Nanobody Variants Against ClpS

The target is the ATP-dependent Clp protease adapter protein ClpS from Paracoccaceae: MTAHWTMAADTPEDEGDFGVALDSRPKTKRPPLYKVLILNDDYTPMEFVIMVLERFFGLTHQESFELMLTVHKKGLAVVGVYSREIAETKVAQVLDMAQRHEHPLQCTMEKE

The starting nanobody is: EVQLVESGGGLVQAGGSLRLFCAASGFTGIFGAMAWLRQAPGKRREWVAYILRSGYTNYADSVRDRFTISRDNAKNTVSLQMNSLKPEDTAIYFCAARRDDGIILPINEESYKHWGQGTQVTVSS

Co-folded model of the target and the binder:
Amino acid sequence: MTAHWTMAADTPEDEGDFGVALDSRPKTKRPPLYKVLILNDDYTPMEFVIMVLERFFGLTHQESFELMLTVHKKGLAVVGVYSREIAETKVAQVLDMAQRHEHPLQCTMEKE
Amino acid sequence: EVQLVESGGGLVQAGGSLRLFCAASGFTGIFGAMAWLRQAPGKRREWVAYILRSGYTNYADSVRDRFTISRDNAKNTVSLQMNSLKPEDTAIYFCAARRDDGIILPINEESYKHWGQGTQVTVSS
């Protein structure tokens, strides 16, 4: 499993010297991960929540619909778990989109 | 003591270009977000663009496609390339930074604790 080491998939190819400054060997301490959460409110349309989940979190329509129902029923849901920087980006993307569409949708992150 | 210093402002003809620079001193970490805001005469200060430490950017609609924000995390600098300038872009431009990426949207000026003194950009017709 090489997903955590970005061997090829995530590099914007500028001949970066990966790994020399970063210790990529297994260790007992892992970088912290962050849950991204979507919160329910009475005003954001359900179809907007589904679109957000599909566009920014890569969920299928069925997955997004089920997760939207969870948010509606439970008041919130974890929509993904990411590195700090990716979680920060995801939260910003959701909040920027909600603001552009004038919806009060709340999105936050917390350490797992 | 964190200090932000803007440079690159000046007078330019409509349709022209300018590049603003902002350098931070007194901080050795990586700012969670850096931004440019502007204040035209008689107007409220408004957000122009922000960039997260991840490289994620966003822009106000009035400058989208004309302005490009970029940062160098190793040097704690941020820049704003401004193309196709219009007289309505005339303003004092401020650099702002925050250490942590909080939940507060980076377009909200209260999220920034560190500010430069501003640099004047004047676009003549």

The target site comprises a helical face from R84 to R100, loop residues H103 to L105, and strand residues C107 to M109. Numbering runs sequentially along each chain, without an antibody scheme, and residues belong to the binder unless marked as the target's. Structures and outcomes alike are computed, so every binding effect is a prediction rather than a measurement. The starting design, which has no reliable pose, serves as the current lead until a candidate outranks it.

1. What do Y50→N in CDR2 and L105→H in CDR3 do? They are expected to hurt binding. Both make the side chain more polar, but neither design docks reliably, so contacts cannot explain the result.

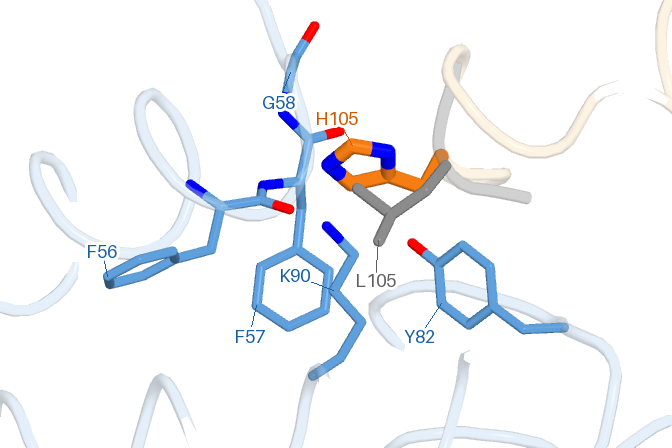
L105→H near target F56, F57 and Y82, old binder overlaid on the new pose (old side chain gray, new orange, target blue). In every panel, a dashed line is a polar contact in that particular model; only those that persist from model to model count as bonds in the text.

2. How do S54→I, D101→N and I104→F fare? This candidate is less likely to bind, by the model. It sheds a hydroxyl and a negative charge and adds a ring, yet its placement remains uncertain.

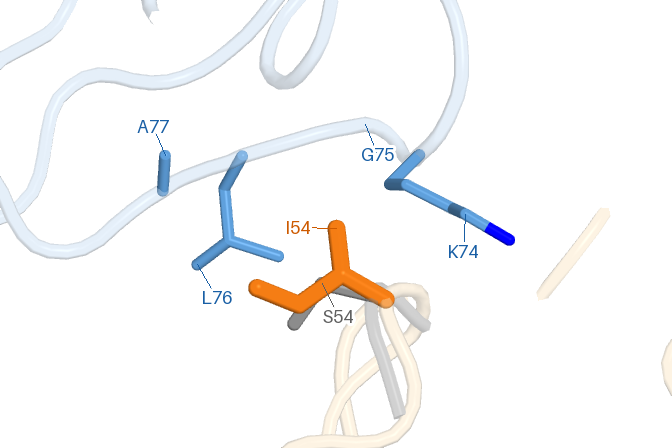
S54→I near target K74 to A77, old binder overlaid on the new pose.

3. What about Y56→W with I107→H? The pair is expected to hurt. A larger ring in CDR2 and a more polar CDR3 still give no dependable interface to interpret.

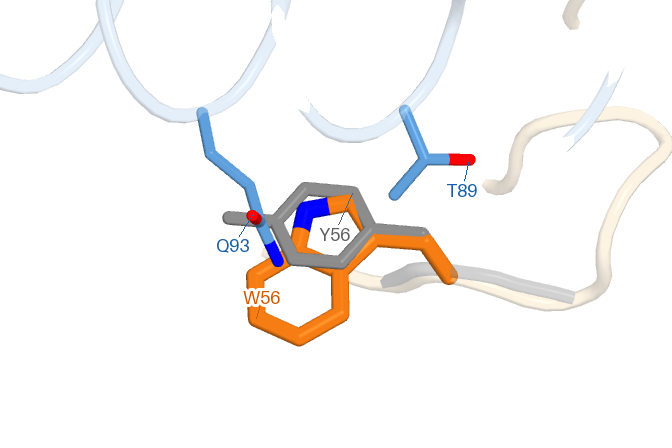
Y56→W near target T89 and Q93, old binder overlaid on the new pose.

4. What follows from I30→T and L105→R? They are expected to help, and this becomes the current lead. A defined pose appears, with R105 lying against target L95 and Q99 and hydrogen-bonding to the former's backbone and to the latter. T30, in CDR1, makes no lasting contact, so arginine seems the likelier contributor, though it is not tested alone.

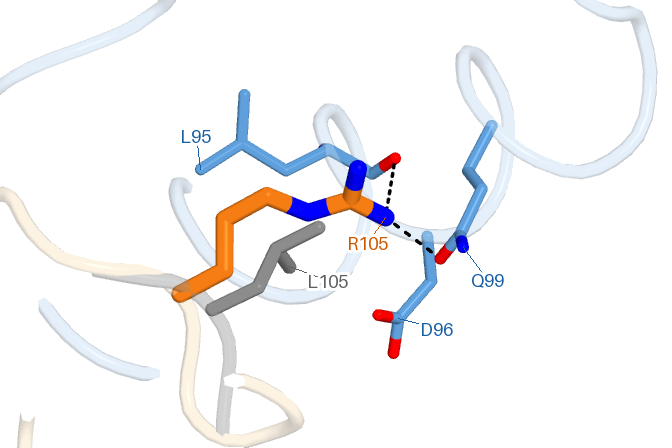
L105→R with target L95, D96 and Q99.

5. How does CDR2 take Y50→R, L52→K and S54→N? Binding is far less likely, by the model. In the current lead, Y50 and S54 hydrogen-bond to target D96 and T89 respectively, while L52 rests against target E88. The candidate has no clear pose, suggesting that positive charge alone does not satisfy this acidic helix.

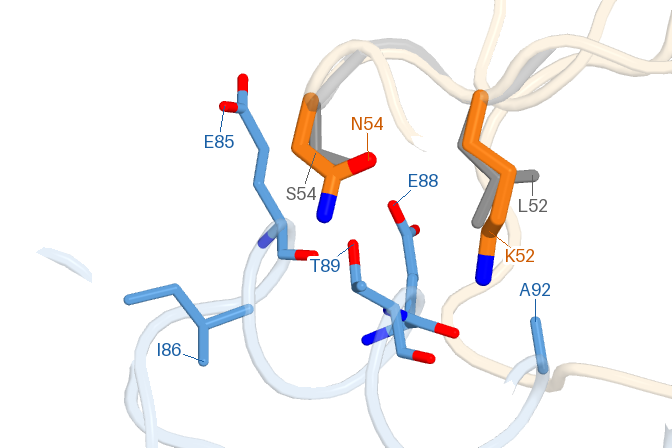
L52→K and S54→N on the earlier pose, near target E88 and T89.

6. And L52→M, R53→N and Y56→N? These are expected to hurt greatly. R53 had a salt bridge to target E88, while Y56 lay across target T89, A92 and Q93 and hydrogen-bonded to target D96. Asparagine is probably too short for either role, and the pose becomes uncertain.

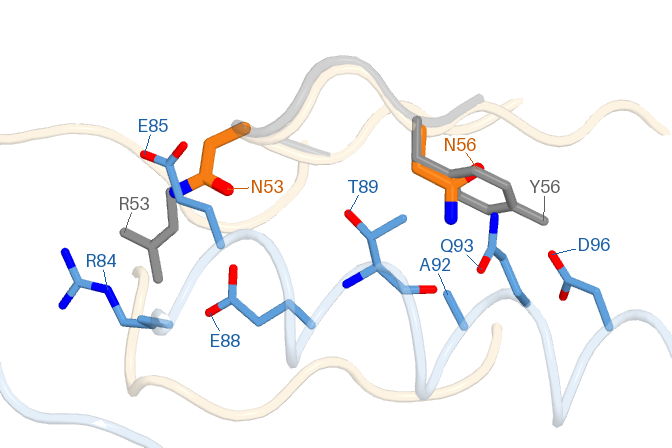
Y56→N and R53→N on the earlier pose, near target E88, A92 and D96.

7. What if R53→Y accompanies Y56→N? The candidate is far less likely to bind, by the model, and cannot be placed reliably. Tyrosine offers bulk at 53 but no charge for target E88, and position 56 again lacks its ring.

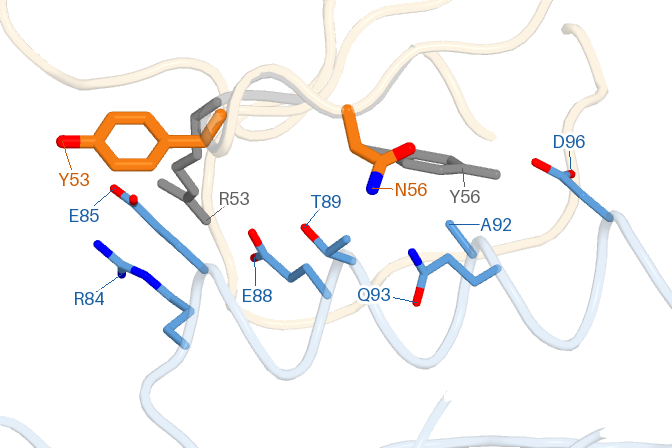
Y56→N and R53→Y on the earlier pose, near target E88, A92 and D96.

8. Where do S54→I, I103→L and R105→I lead? They are expected to hurt badly. Isoleucine cannot supply the hydrogen bonds from S54 to target T89 or from R105 to target L95 and Q99, whereas I103 only grazed target T108. No settled pose remains to show which change matters.

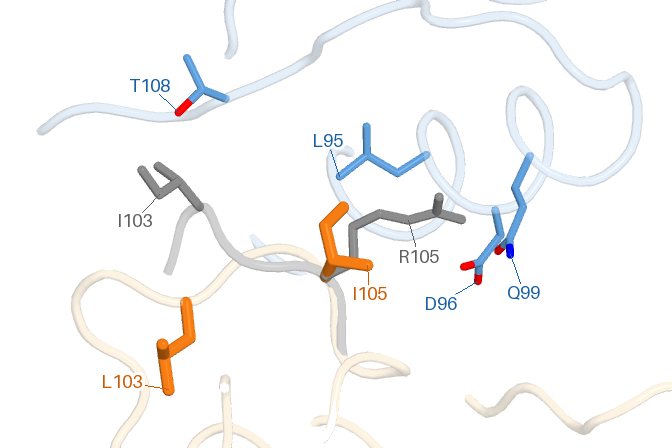
R105→I and I103→L on the earlier pose, near target L95, Q99 and T108.

9. What comes of L52→W and R105→H? By the model, binding becomes much less likely, with no trustworthy pose. Tryptophan may crowd target E88 where leucine fitted, and histidine may not reproduce arginine's contacts with target L95 and Q99.

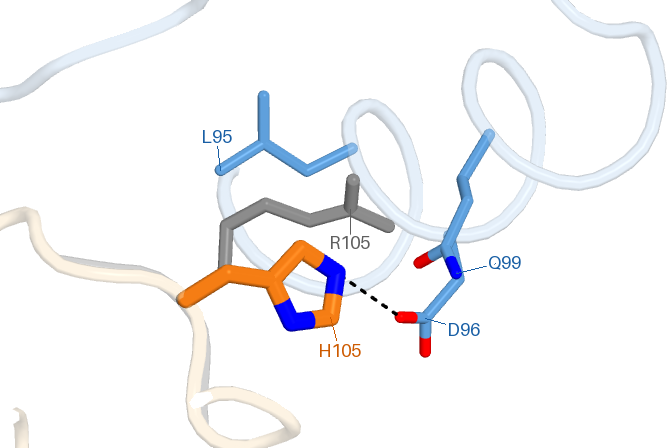
R105→H with target L95, D96 and Q99.

10. How about S54→L, R105→I and Y112→F? This set is expected to hurt severely, and docking is again uncertain. Y112 had no consistent target contact, so the likelier cost lies in the hydrogen bonds given up at 54 and 105.

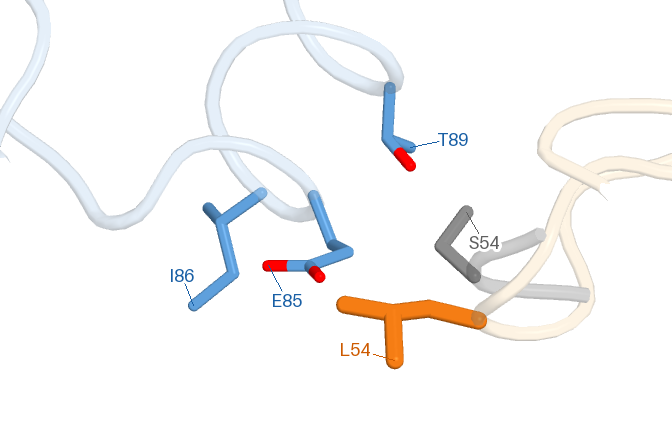
S54→L with target E85, I86 and T89.

11. What happens with I103→G and R105→I? The candidate is far more likely to bind, by the model, and becomes the current lead. The pose shifts: G103 brushes target L95, C107 and T108, I105 sits against target L95 and Q99, and I107 gains contact with target Q99. D101 also leaves the like charge of target E88. Candidates 8 and 10 share I105, so the difference may lie in glycine's compactness, in keeping S54, or both.

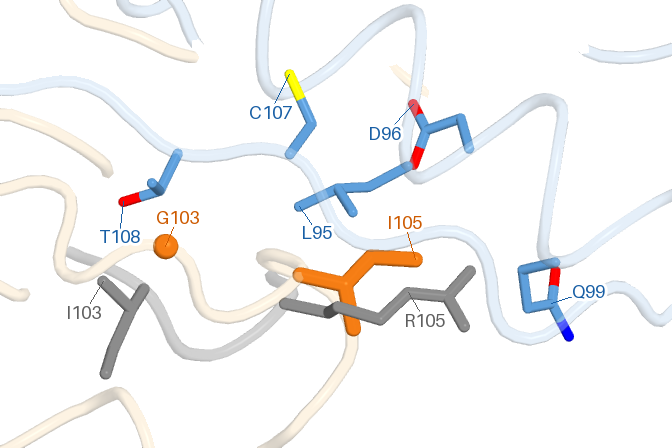
R105→I and I103→G with target L95, Q99, C107 and T108.

12. What is the effect of I105→R, P106→L and N108→K? They are expected to help, and all three join the current lead. In a shifted pose, R105 keeps contact with target L95 and hydrogen-bonds to target Q99 and the backbone of target H103 and L105, which plausibly explains the gain. L106 makes no steady contact, and K108 only skims target Q99. D101 takes over from D100 near target E88, so a like-charge pairing persists.

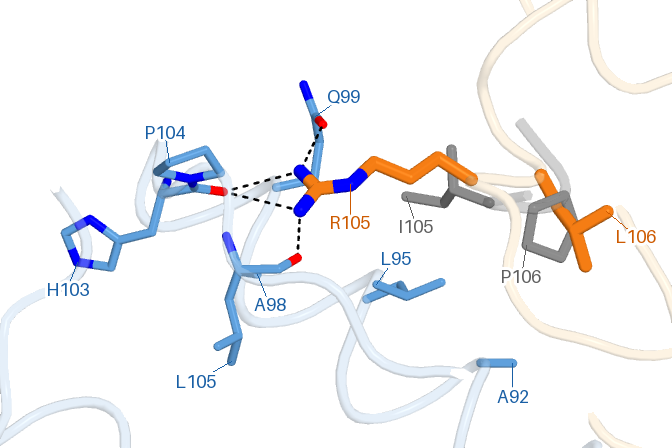
I105→R and P106→L with target L95, Q99, H103 and L105.

13. How do R105→L and I107→L compare? They make binding far less likely, by the model. Both leucines still touch the target helix, but the hydrogen bonds of R105 vanish, as does that between Y56 and target D96. Packing alone apparently does not compensate here.

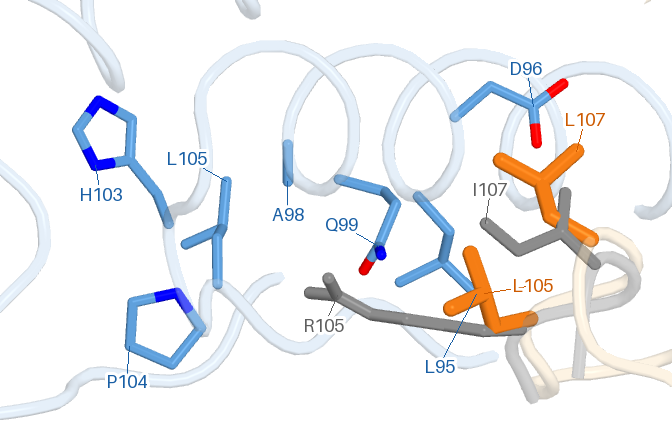
R105→L and I107→L with target L95, D96 and Q99.

14. What do R53→W, N58→K and G103→T bring? They are expected to hurt greatly, leaving the pose unresolved. The replacements remove the arginine paired with target E88 and the asparagine hydrogen-bonded to target D96, and add bulk beside the target strand. Any of these could be responsible.

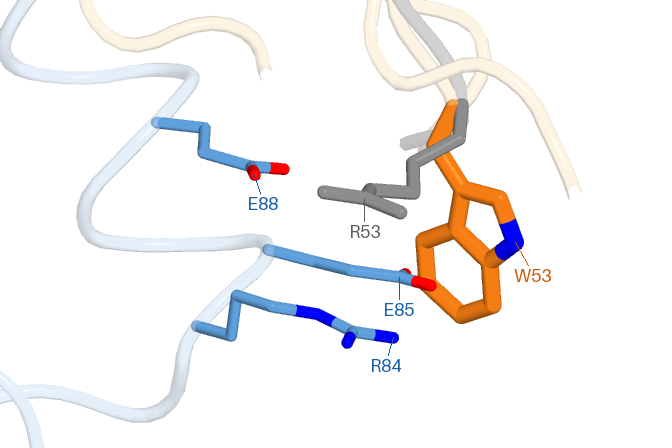
R53→W on the earlier pose, near target R84, E85 and E88.

15. And G103→E with R105→F? This candidate is much less likely to bind, by the model. E103 reaches target M109 and F105 leans on target L95, but the ring cannot replace arginine's hydrogen bonds. Packing against target D96 also passes from Y50 to N58.

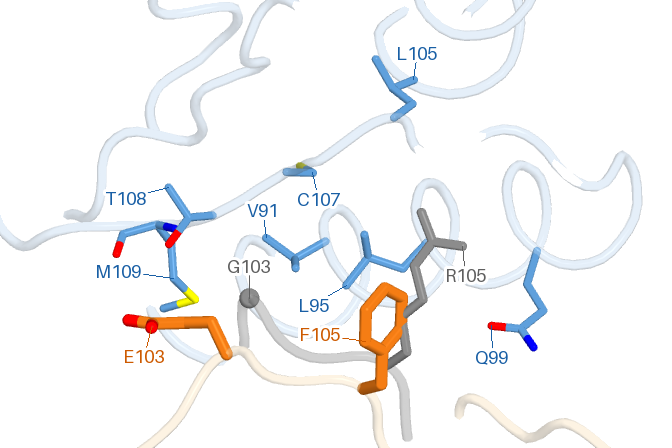
R105→F and G103→E with target L95, Q99 and M109.

16. What results from S54→G and I107→L? The pair is expected to hurt substantially. Glycine loses the hydrogen bond to target T89. Although L107 contacts target D96 and Q99, Y56 loses its bond to target D96, and R105 its contact with target L95 and bond to target Q99. Small replacements appear to disturb the wider interface.

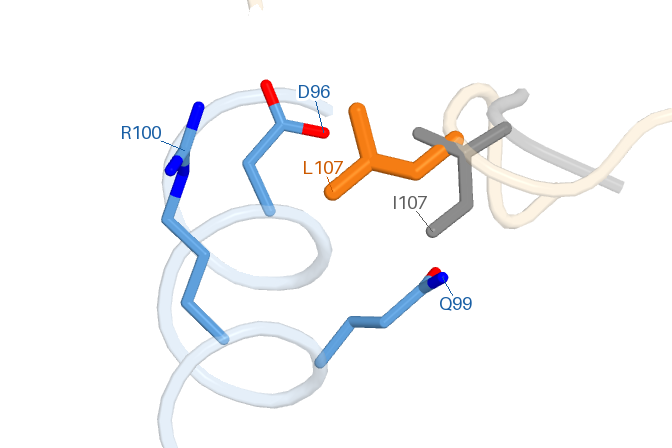
I107→L with target D96, Q99 and R100.

17. How do G102→D and R105→H perform? Binding is less likely, by the model. D102 only brushes target T108 and M109, while H105 keeps contact with target L95 but none of arginine's hydrogen bonds. That loss seems to outweigh the changes at target E88, where L52 gains contact and D101 moves away.

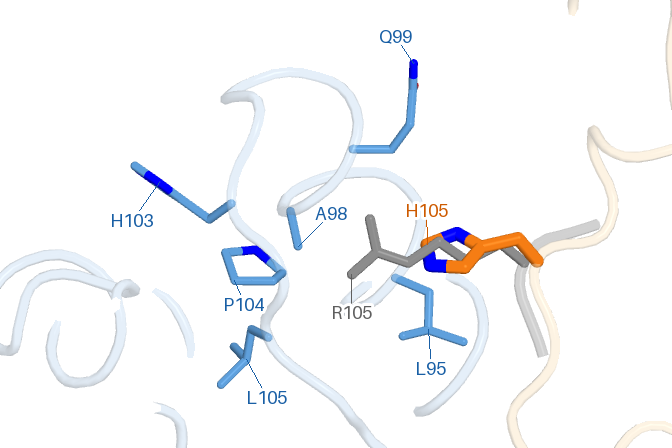
R105→H with target L95, Q99, H103 and L105.

18. What about Y50→F, R53→D and D101→E? They are expected to hurt heavily, and no reliable pose survives. Phenylalanine lacks the hydroxyl for bonding to target D96, and aspartate at 53 would face acidic target E85 and E88. Glutamate at 101 keeps another negative charge nearby.

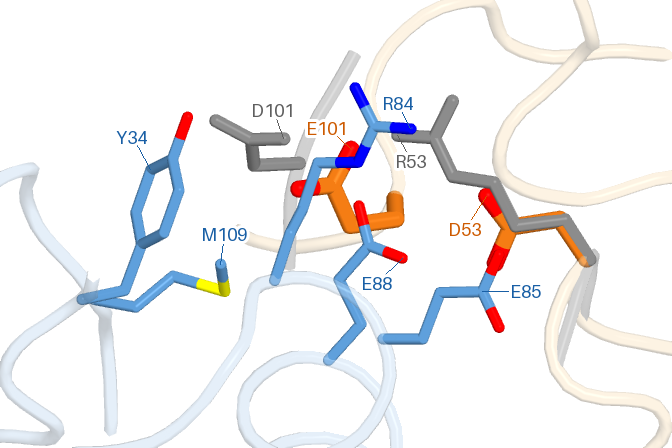
D101→E and R53→D on the earlier pose, near target R84, E85 and E88.

Candidate 12 is the best overall and is far more likely to bind than the start, by the model. It carries I30→T, I103→G, L105→R, P106→L and N108→K: EVQLVESGGGLVQAGGSLRLFCAASGFTGTFGAMAWLRQAPGKRREWVAYILRSGYTNYADSVRDRFTISRDNAKNTVSLQMNSLKPEDTAIYFCAARRDDGGIRLIKEESYKHWGQGTQVTVSS

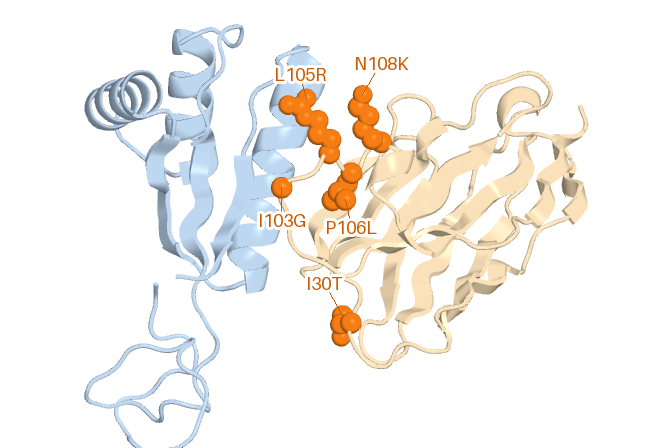
The final complex, target pale blue and binder pale orange, with side chains that differ from the start as orange spheres.

The predictions favor a CDR2 that meets the target helix with specific polar partners: positive R53 for target E88, the small hydroxyl of S54 for target T89, and Y50, Y56 and N58 as hydrogen-bond donors around target D96, with the Y56 ring covering the helix. Framework D61 adds a salt bridge to target R100. Some like charges remain close: R53 to target R84, R64 to target R100, and D101 to target E88.

In CDR3, they favor glycine at 103 beside the target strand, isoleucine at 107 against target Q99, and a side chain at 105 that covers target L95. Isoleucine can serve there alongside G103, but arginine also reaches the target loop's backbone. Because replacements always come in groups, these preferences are inferences. The predictions argue against stripping CDR2 of its hydroxyls, removing or reversing the charge at 53, enlarging G103, or assuming that leucine can stand in for isoleucine at 107.